Engineer: What is the target?

Analyst: An alpha/beta hydrolase, or possibly one domain of it, and the binder is a nanobody. All structures and binding effects here are computed, not measured in a laboratory.

Engineer: The target sequence is: MDVILVPGFWLDGSSWSDVTPPLVDAGHTVHTPTLRGLESTDADRRQIGLADHVQQIIELVDALDGPIVLVGHSGGGAVVHSVADRRPTRIRRVVYVDSGPQPDGVPVNSSLAGDETGVPLPPWSEFDETDLRDLTDDQLQRFREHAVPTPWGAANDGPRLVDDRRFDVPITIVGTTFTRAEMEQAIAAGVPYFAEVPRIRDVTVVELPTGHWPQFTRPVELGRILVDELAR

The starting nanobody, numbered sequentially along its chain, is: EVQLVESGGGLVQAGGSLRLFCAASGFTISNYYMAWLRQAPGKRREWVALIDSNGNALYADSVKDRFTISRDNAKNTVSLQMNSLKPEDTAIYFCARSTRFVLDLWGQGTQVTVSS

Backbone model:
């Protein structure tokens, strides 16, 4: 099966490299695209928005035959949810890795510092301890060495969602910084981030307790979860 | 140690106004989303308003255009201005700290009662 792994902010497709082996071993064709503007620190990213990242993944989907599984980490969740909105009959399942289906019109993350030249990786002191859980000093250093500023529009735009058939696409939410119980409490209270979830007909929640980047802290376990969810 | 304390609740007539305050101690609100929720008698706790670290606000449809959430990072406080109050706004109002995803710290709440 074709599987497209979409990274979050500051990361390129290589961020998945420790996660992909079990998917390849299970016989899947794994795609790890680098989103436009995240190719290098020298890339021009001034005019790139969320819609451009969505269109990039749509073009990859349209170039493939058969059903596709999308996987989005963090900010990549907004991208993959928007692709499912635009190609609902092509997508077999969407997996959100410490992420969720971004609500219509709500900016992906408007709290991050930056400008039209990009949203750089903040100092580690600006992250919550729960985000950084299980990252070693060596991993933090390597992360910062490879990090690329995210295009401003990728963080500050909200998705445009137009096709209610997106709710027919099964999803899996892999919670690392939050538990199933915390997510259920947020939904019951009407907290906006998960507002799409009650409308989705088929929702699976998997817990993998670690920090915000399980592709670095728990890559083997994450890869096994992805194999299992692809087999549903 | 780490806590949120609400104040400003009380009894008010329908059509009136009230301002709630939330003081944070033991942490700095600067990097967090902050929220107000409410729980009416016999009902589930429901979200009312959310404000991100830059001051961008979202509101539940039932309170949009009547309520305004604000933050003061220098004073480490959040407030909720409630105008044009209705009897159905009667509830215990809670201040909460939020991640992007979930609520992880709650105050004890303050009672707001709106008489007809």
């Amino acid at each position: 099966m074709d599987v497209i792994l979409v990274p979050g902010f500051w990361l390129d497709g290589s961020s998945w490299s420790d996660v992909t082996p079990p998917l390849v071993d299970a016989g899947h064709t794994v795609h790890t695209p680098t989103l436009r503007g995240l190719e290098s620190t020298d890339a021009d990213r001034r005019q790139i928005g969320l819609a451009d990242h969505v269109q990039q993944i749509i073009e990859l989907v349209d170039a493939l035959d058969g059903p596709i599984v999308l996987v989005g980490h963090s900010g990549g969740g907004a991208v993959v949810h928007s692709v499912a909105d635009r190609r609902p009959t092509r997508i077999r399942r969407v997996v959100y890795v410490d992420s969720g289906p971004q609500p219509d019109g709500v900016p992906v993350n408007s709290s991050l510092a930056g400008d039209e030249t990009g949203v750089p990786l903040p100092p580690w002191s600006e992250f919550d301890e729960t985000d950084l859980r299980d990252l070693t000093d060596d991993q933090l250093q390597r992360f910062r060495e490879h990090a690329v500023p995210t295009p401003w529009g990728a963080a500050n735009d909200g998705p445009r969602l137009v096709d209610d058939r997106r709710f027919d696409v099964p999803i899996t939410i892999v919670g690392t910084t939050f538990t199933r119980a915390e997510m259920e409490q947020a939904i019951a209270a009407g907290v906006p981030y998960f507002a799409e979830v009650p409308r989705i007909r088929d929702v699976t929640v998997v817990e993998l307790p670690t920090g915000h980047w399980p592709q670095f802290t728990r890559p083997v376990e994450l890869g096994r979860i992805l194999v299992d969810e692809l087999a549903r | 140690e780490v806590q949120l304390v609400e104040s400003g609740g009380g009894l008010v007539q329908a059509g009136g106004s009230l301002r709630l305050f939330c003081a944070a101690s033991g942490f700095t609100i600067s990097n967090y989303y902050m929220a107000w929720l409410r729980q009416a008698p016999g009902k589930r706790r429901e979200w009312v308003a959310l404000i991100d670290s830059n001051g961008n606000a979202l509101y539940a449809d039932s309170v949009k255009d009547r309520f305004t959430i604000s933050r003061d990072n220098a004073k480490n406080t959040v407030s909720l201005q409630m105008n044009s109050l209705k009897p159905e706004d009667t509830a215990i109002y809670f201040c909460a700290r939020s991640t992007r995803f979930v609520l992880d710290l709650w105050g004890q709440g303050t009672q707001v009662t709106v008489s007809s």

Where is the site?

Analyst: It spans target loops around D98, S110 and Y193, and helical stretches around E126 and E182. The binder's CDR2 meets S110, its CDR3 lies against F178, Y193 and F194, and its framework W47 forms a backbone hydrogen bond with A189. From here on, edited residues are the binder's and the partners they touch are the target's.

Engineer: What happens to binding in the Y32S+L103V variant?

Analyst: It likely stays put. Y32 only grazes D128, and L103 rests on V191. Neither smaller replacement holds a steady contact, but the binder's R100 gains a hydrogen bond to the V108 backbone, which may compensate. The starting design remains the parent sequence, the best so far, on which each round builds.

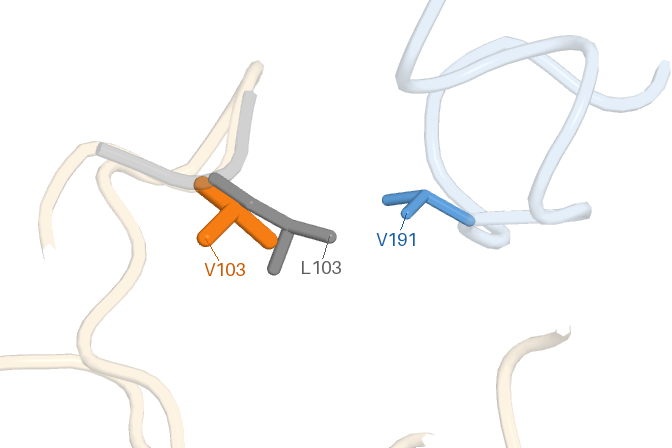
L103V near the target's V191, with the old side chain gray, the new one orange and target residues blue. Throughout, dashed lines are the polar contacts of just the one model drawn; the text follows the consensus of the predictions, so the two can differ.

Engineer: Is L50E+V102E bad news for binding?

Analyst: Yes, very bad news by prediction. L50 lies against P192, and V102 against F178 and E182. The variant cannot be placed reliably. Charges probably suit these largely nonpolar surfaces poorly, and E102 might also repel E182.

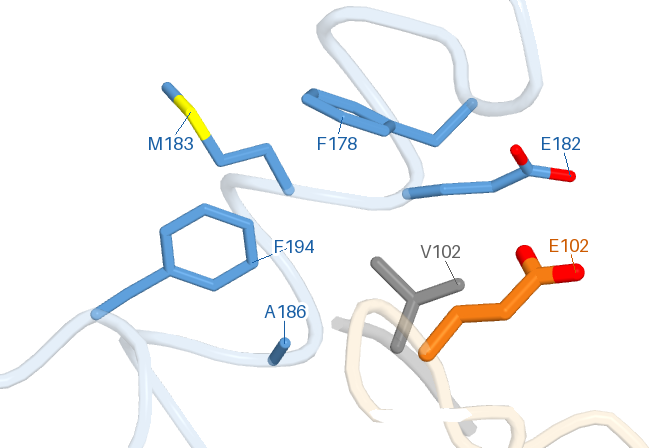
V102E among the target's F178, E182, M183, A186 and F194.

Engineer: Does binding survive D52Y+L58R intact?

Analyst: No, it is predicted to weaken. In CDR2, position 52 trades a hydrogen bond with S110 for packing against V106, while R58 touches P192 as leucine does. The lost bond may matter, although the binder's N54 gains one to S110.

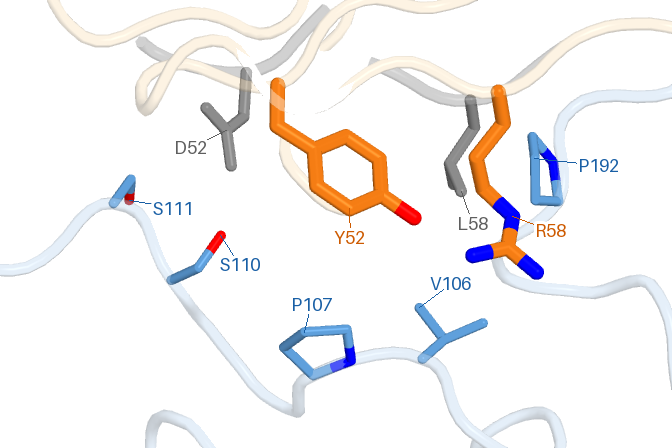
D52Y+L58R with the target's V106, S110 and P192.

Engineer: How's binding affected by Y33F+S53K+R100Q+F101L?

Analyst: Negatively, in the model. F33 packs against S111, K53 hydrogen-bonds to the E126 backbone, and Q100 bonds to V108 and N109. But L101 keeps only phenylalanine's aromatic partners, losing D98 and S99. A less well filled pocket may outweigh the gains.

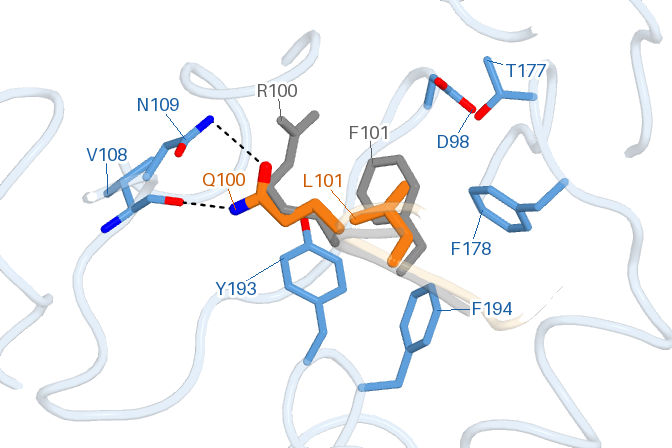
F101L+R100Q with the target's D98, N109, F178, Y193 and F194.

Engineer: What does Y32R+Y33N do to binding?

Analyst: It likely goes up a lot. In CDR1, R32 turns a glancing contact with D128 into packing and a salt bridge, while N33 gives up tyrosine's faint contacts with N109 and S111. Charge pairing is the plausible cause, though neither edit is tested alone. This becomes the parent sequence.

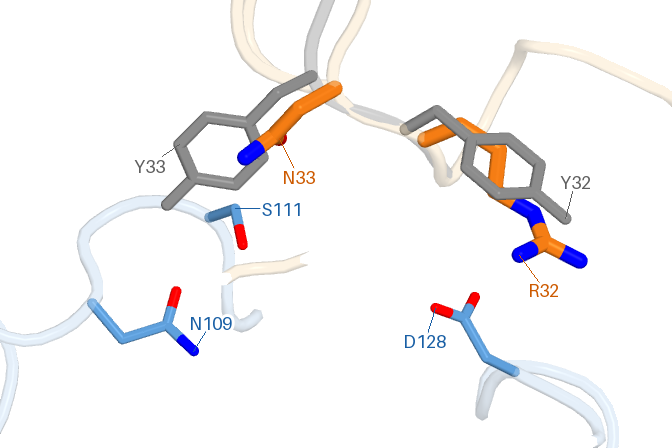
Y32R+Y33N with the target's N109, S111 and D128.

Engineer: Is S53I+L103V bad news?

Analyst: Yes, binding is expected to drop. I53 brushes S111 just as serine does, and V103 leaves V191 and only skims E182. That lost packing may contribute, but the earlier variant containing L103V holds level, so the cause is uncertain.

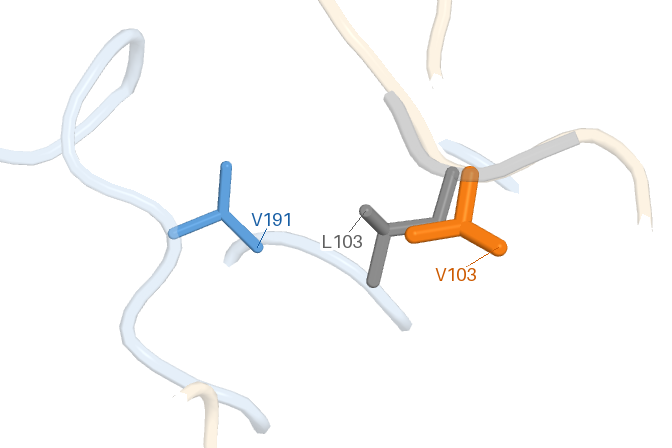
L103V near the target's V191.

Engineer: Does binding hold up under R32L+N56D+T99S+R100N?

Analyst: No, predicted binding falls sharply, and no dependable pose emerges. Leucine cannot keep R32's salt bridge with D128; the other three positions have only light contacts to lose. Removing two positive charges and adding a negative one probably suits this acidic site badly.

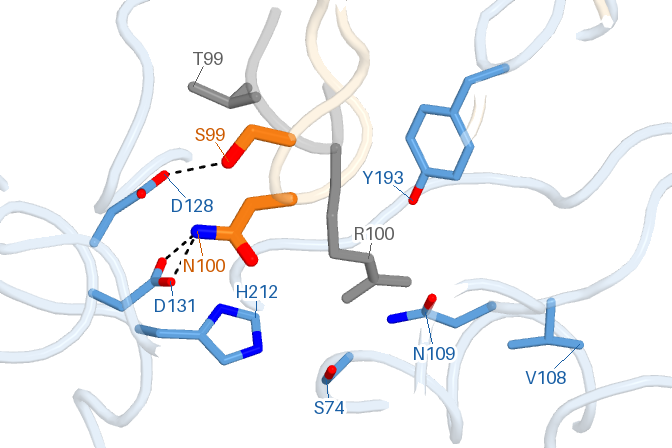
R100N+T99S with the target's N109, D128, D131, Y193 and H212.

Engineer: How does S53Y+F101W affect binding?

Analyst: Negatively, by prediction. Y53 packs against S111. W101 keeps most of phenylalanine's partners but loses Y193, which instead meets the binder's N33, L50 and S98. The larger ring may fit the pocket less well, though Y53 could also be responsible.

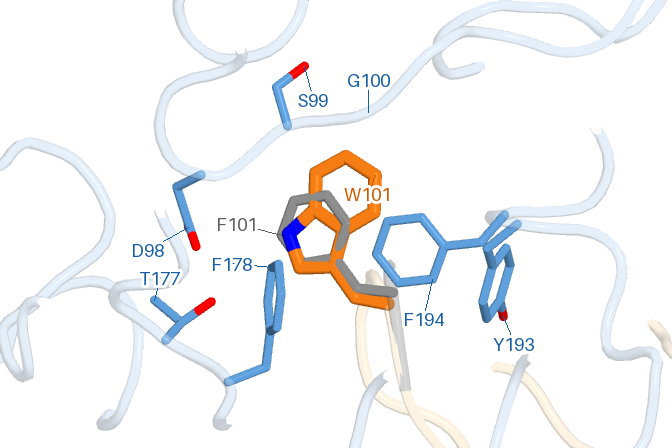
F101W with the target's D98, S99, F178, Y193 and F194.

Engineer: What happens to binding with R32G+S53G+L58R+V102I?

Analyst: It likely goes far down. The model finds no convincing placement, so new contacts are unknown. Glycine removes R32's bridge to D128, two glycines may loosen the loops, and isoleucine adds bulk where V102 meets F178 and E182. Any of these could contribute.

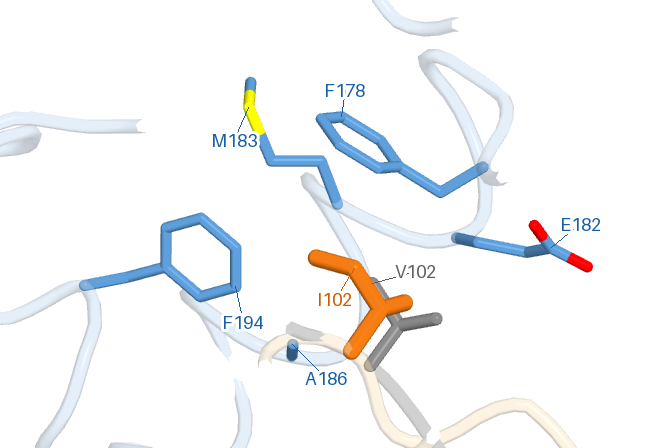
V102I with the target's F178, E182 and F194.

Engineer: Is N31F+S53A bad news for binding?

Analyst: No, it's predicted to be good news. N31 hydrogen-bonds to the E126 backbone, whereas F31 packs against that residue. A53, like serine, hardly touches S111. A ring covering glutamate's nonpolar stem may explain the gain. Both edits join the parent sequence.

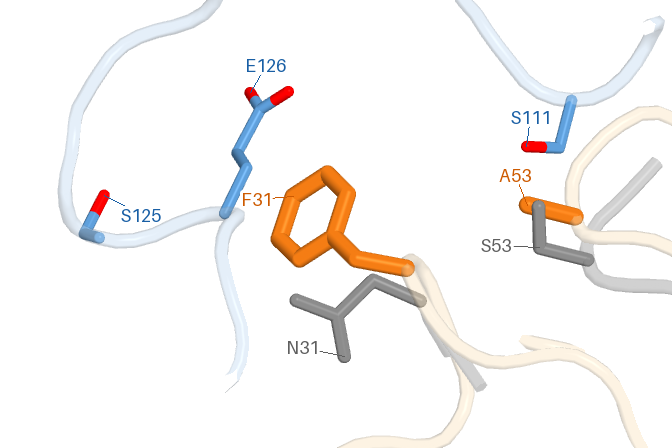
N31F+S53A with the target's S111, S125 and E126.

Engineer: Does binding come through F31K+N54P intact?

Analyst: No, it weakens in the model. K31 keeps the packing on E126 and adds a salt bridge. But proline cannot donate N54's hydrogen bonds to the S110 and L112 backbone, and the binder's D52 loses contact with S111. Disrupting CDR2 may cost more than the bridge brings.

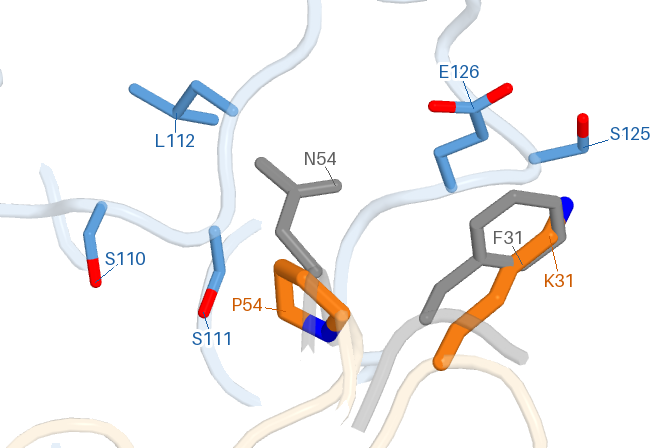
N54P+F31K with the target's S110, S111, L112 and E126.

Engineer: How's binding affected by F31Q+R32S?

Analyst: Very negatively, according to the prediction. Q31 still lies against E126, but S32 loses both the packing and the salt bridge with D128. Losing arginine is the likelier cause, though the aromatic ring goes too.

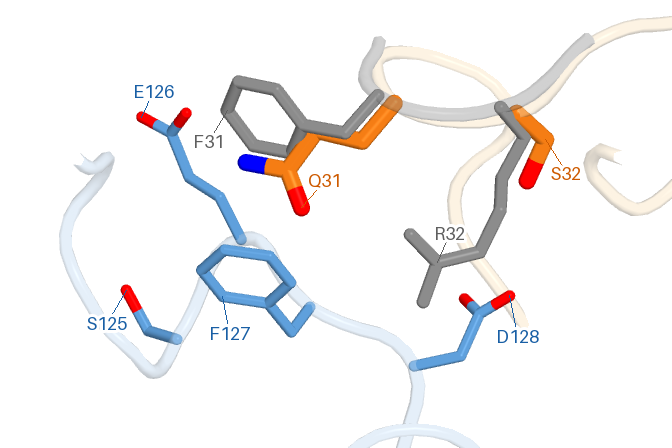
F31Q+R32S with the target's E126, F127 and D128.

Engineer: What happens to binding in the A53Y+R100L variant?

Analyst: It likely drops steeply. Y53 gains packing on S111, while L100 keeps arginine's light contacts with N109 and Y193 but not H212. Such small changes don't explain the fall; losing a positive charge near the target's acidic residues might.

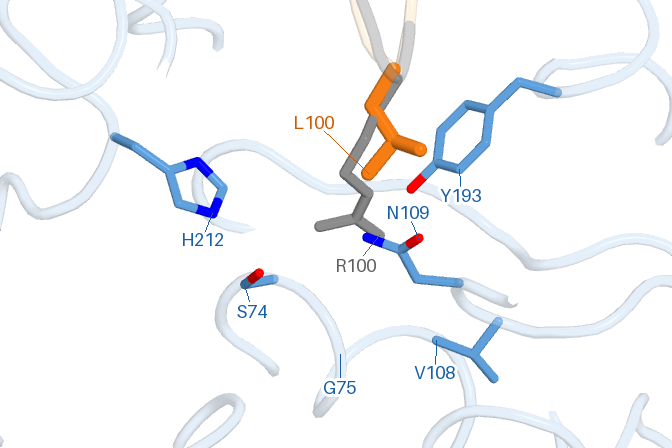
R100L with the target's N109, Y193 and H212.

Engineer: Is F31H+A53S+N54H+T99Y bad news?

Analyst: Yes, the predicted loss is large. H31 lets go of E126, H54 keeps the backbone bond to S110 but not L112, and S53 changes little. Y99 gains packing on D128 and a hydrogen bond to D131, but the binder's R32 stops packing on D128 and its D52 on S111. The bulky tyrosine may be crowding R32.

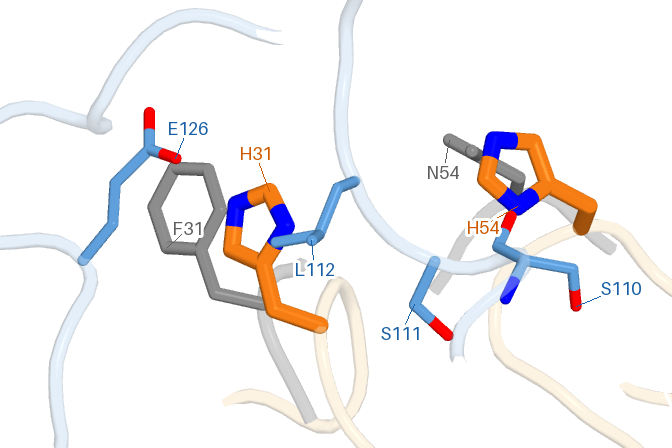
N54H+F31H with the target's S110, S111, L112 and E126.

Engineer: Does binding survive M34F+S98M+T99N+D104T intact?

Analyst: Yes, and it is predicted to improve. In CDR3, M98 gains packing on Y193. N99 turns a slight touch on D128 into packing and hydrogen-bonds to T130 and D131, while T104 removes a negative charge near D128. Position 34 has no steady contact either way.

Elsewhere in the binder, R100 gains a salt bridge with D98 and L50 settles against P192 and Y193, while F101 leaves D98 and R32 loses its D128 contacts, bridge included. The gains apparently outweigh that, and all four edits enter the parent sequence.

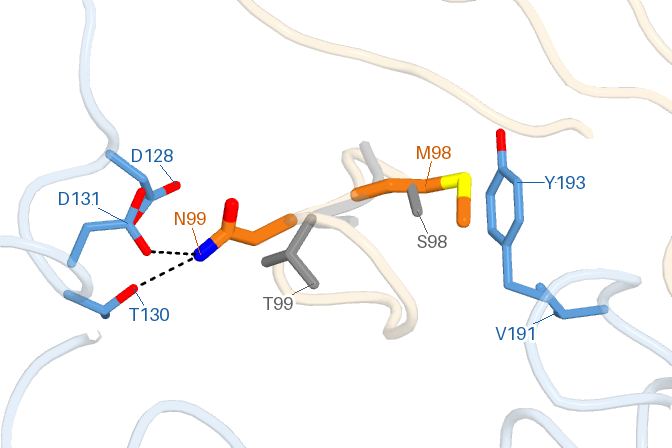
T99N+S98M with the target's D128, T130, D131 and Y193.

Engineer: Which design comes out best?

Analyst: That one, with far better predicted binding than the start and a confidently modelled interface. It carries N31F+Y32R+Y33N+M34F+S53A+S98M+T99N+D104T, and reads: EVQLVESGGGLVQAGGSLRLFCAASGFTISFRNFAWLRQAPGKRREWVALIDANGNALYADSVKDRFTISRDNAKNTVSLQMNSLKPEDTAIYFCARMNRFVLTLWGQGTQVTVSS

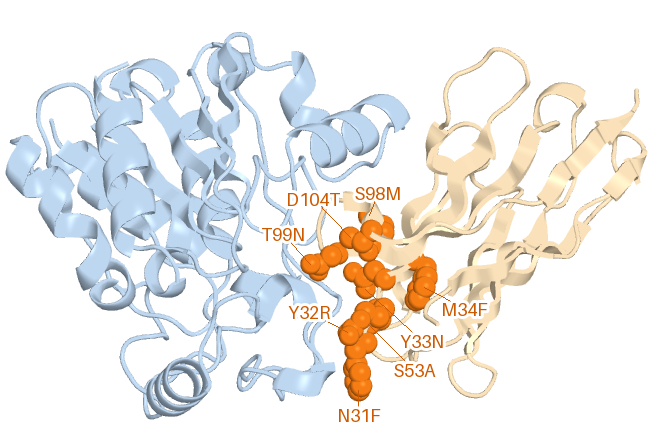
The final complex, with the target pale blue, the binder pale orange and side chains that differ from the start as orange spheres.

Engineer: So what does this target want from a binder?

Analyst: The predictions favor arginines facing its acidic stretches. In the final model, the binder's R32 hydrogen-bonds to the E126 and F127 backbone, and R100 forms salt bridges with D98 and D131. They also favor phenylalanine at 31 against E126, and compact polar side chains at 52, 54, 56 and 99, bonding to the S110 loop and to T130 and D131.

The surface from F178 to F194 suits nonpolar binder residues: W47, L50, M98, F101, V102 and W106. Variants that put acids there, resize F101, disrupt CDR2's hydrogen bonds, enlarge position 53 or remove either arginine are predicted to fare worse, so those are the changes to avoid. Since edits always come in groups, each single-position preference remains an inference.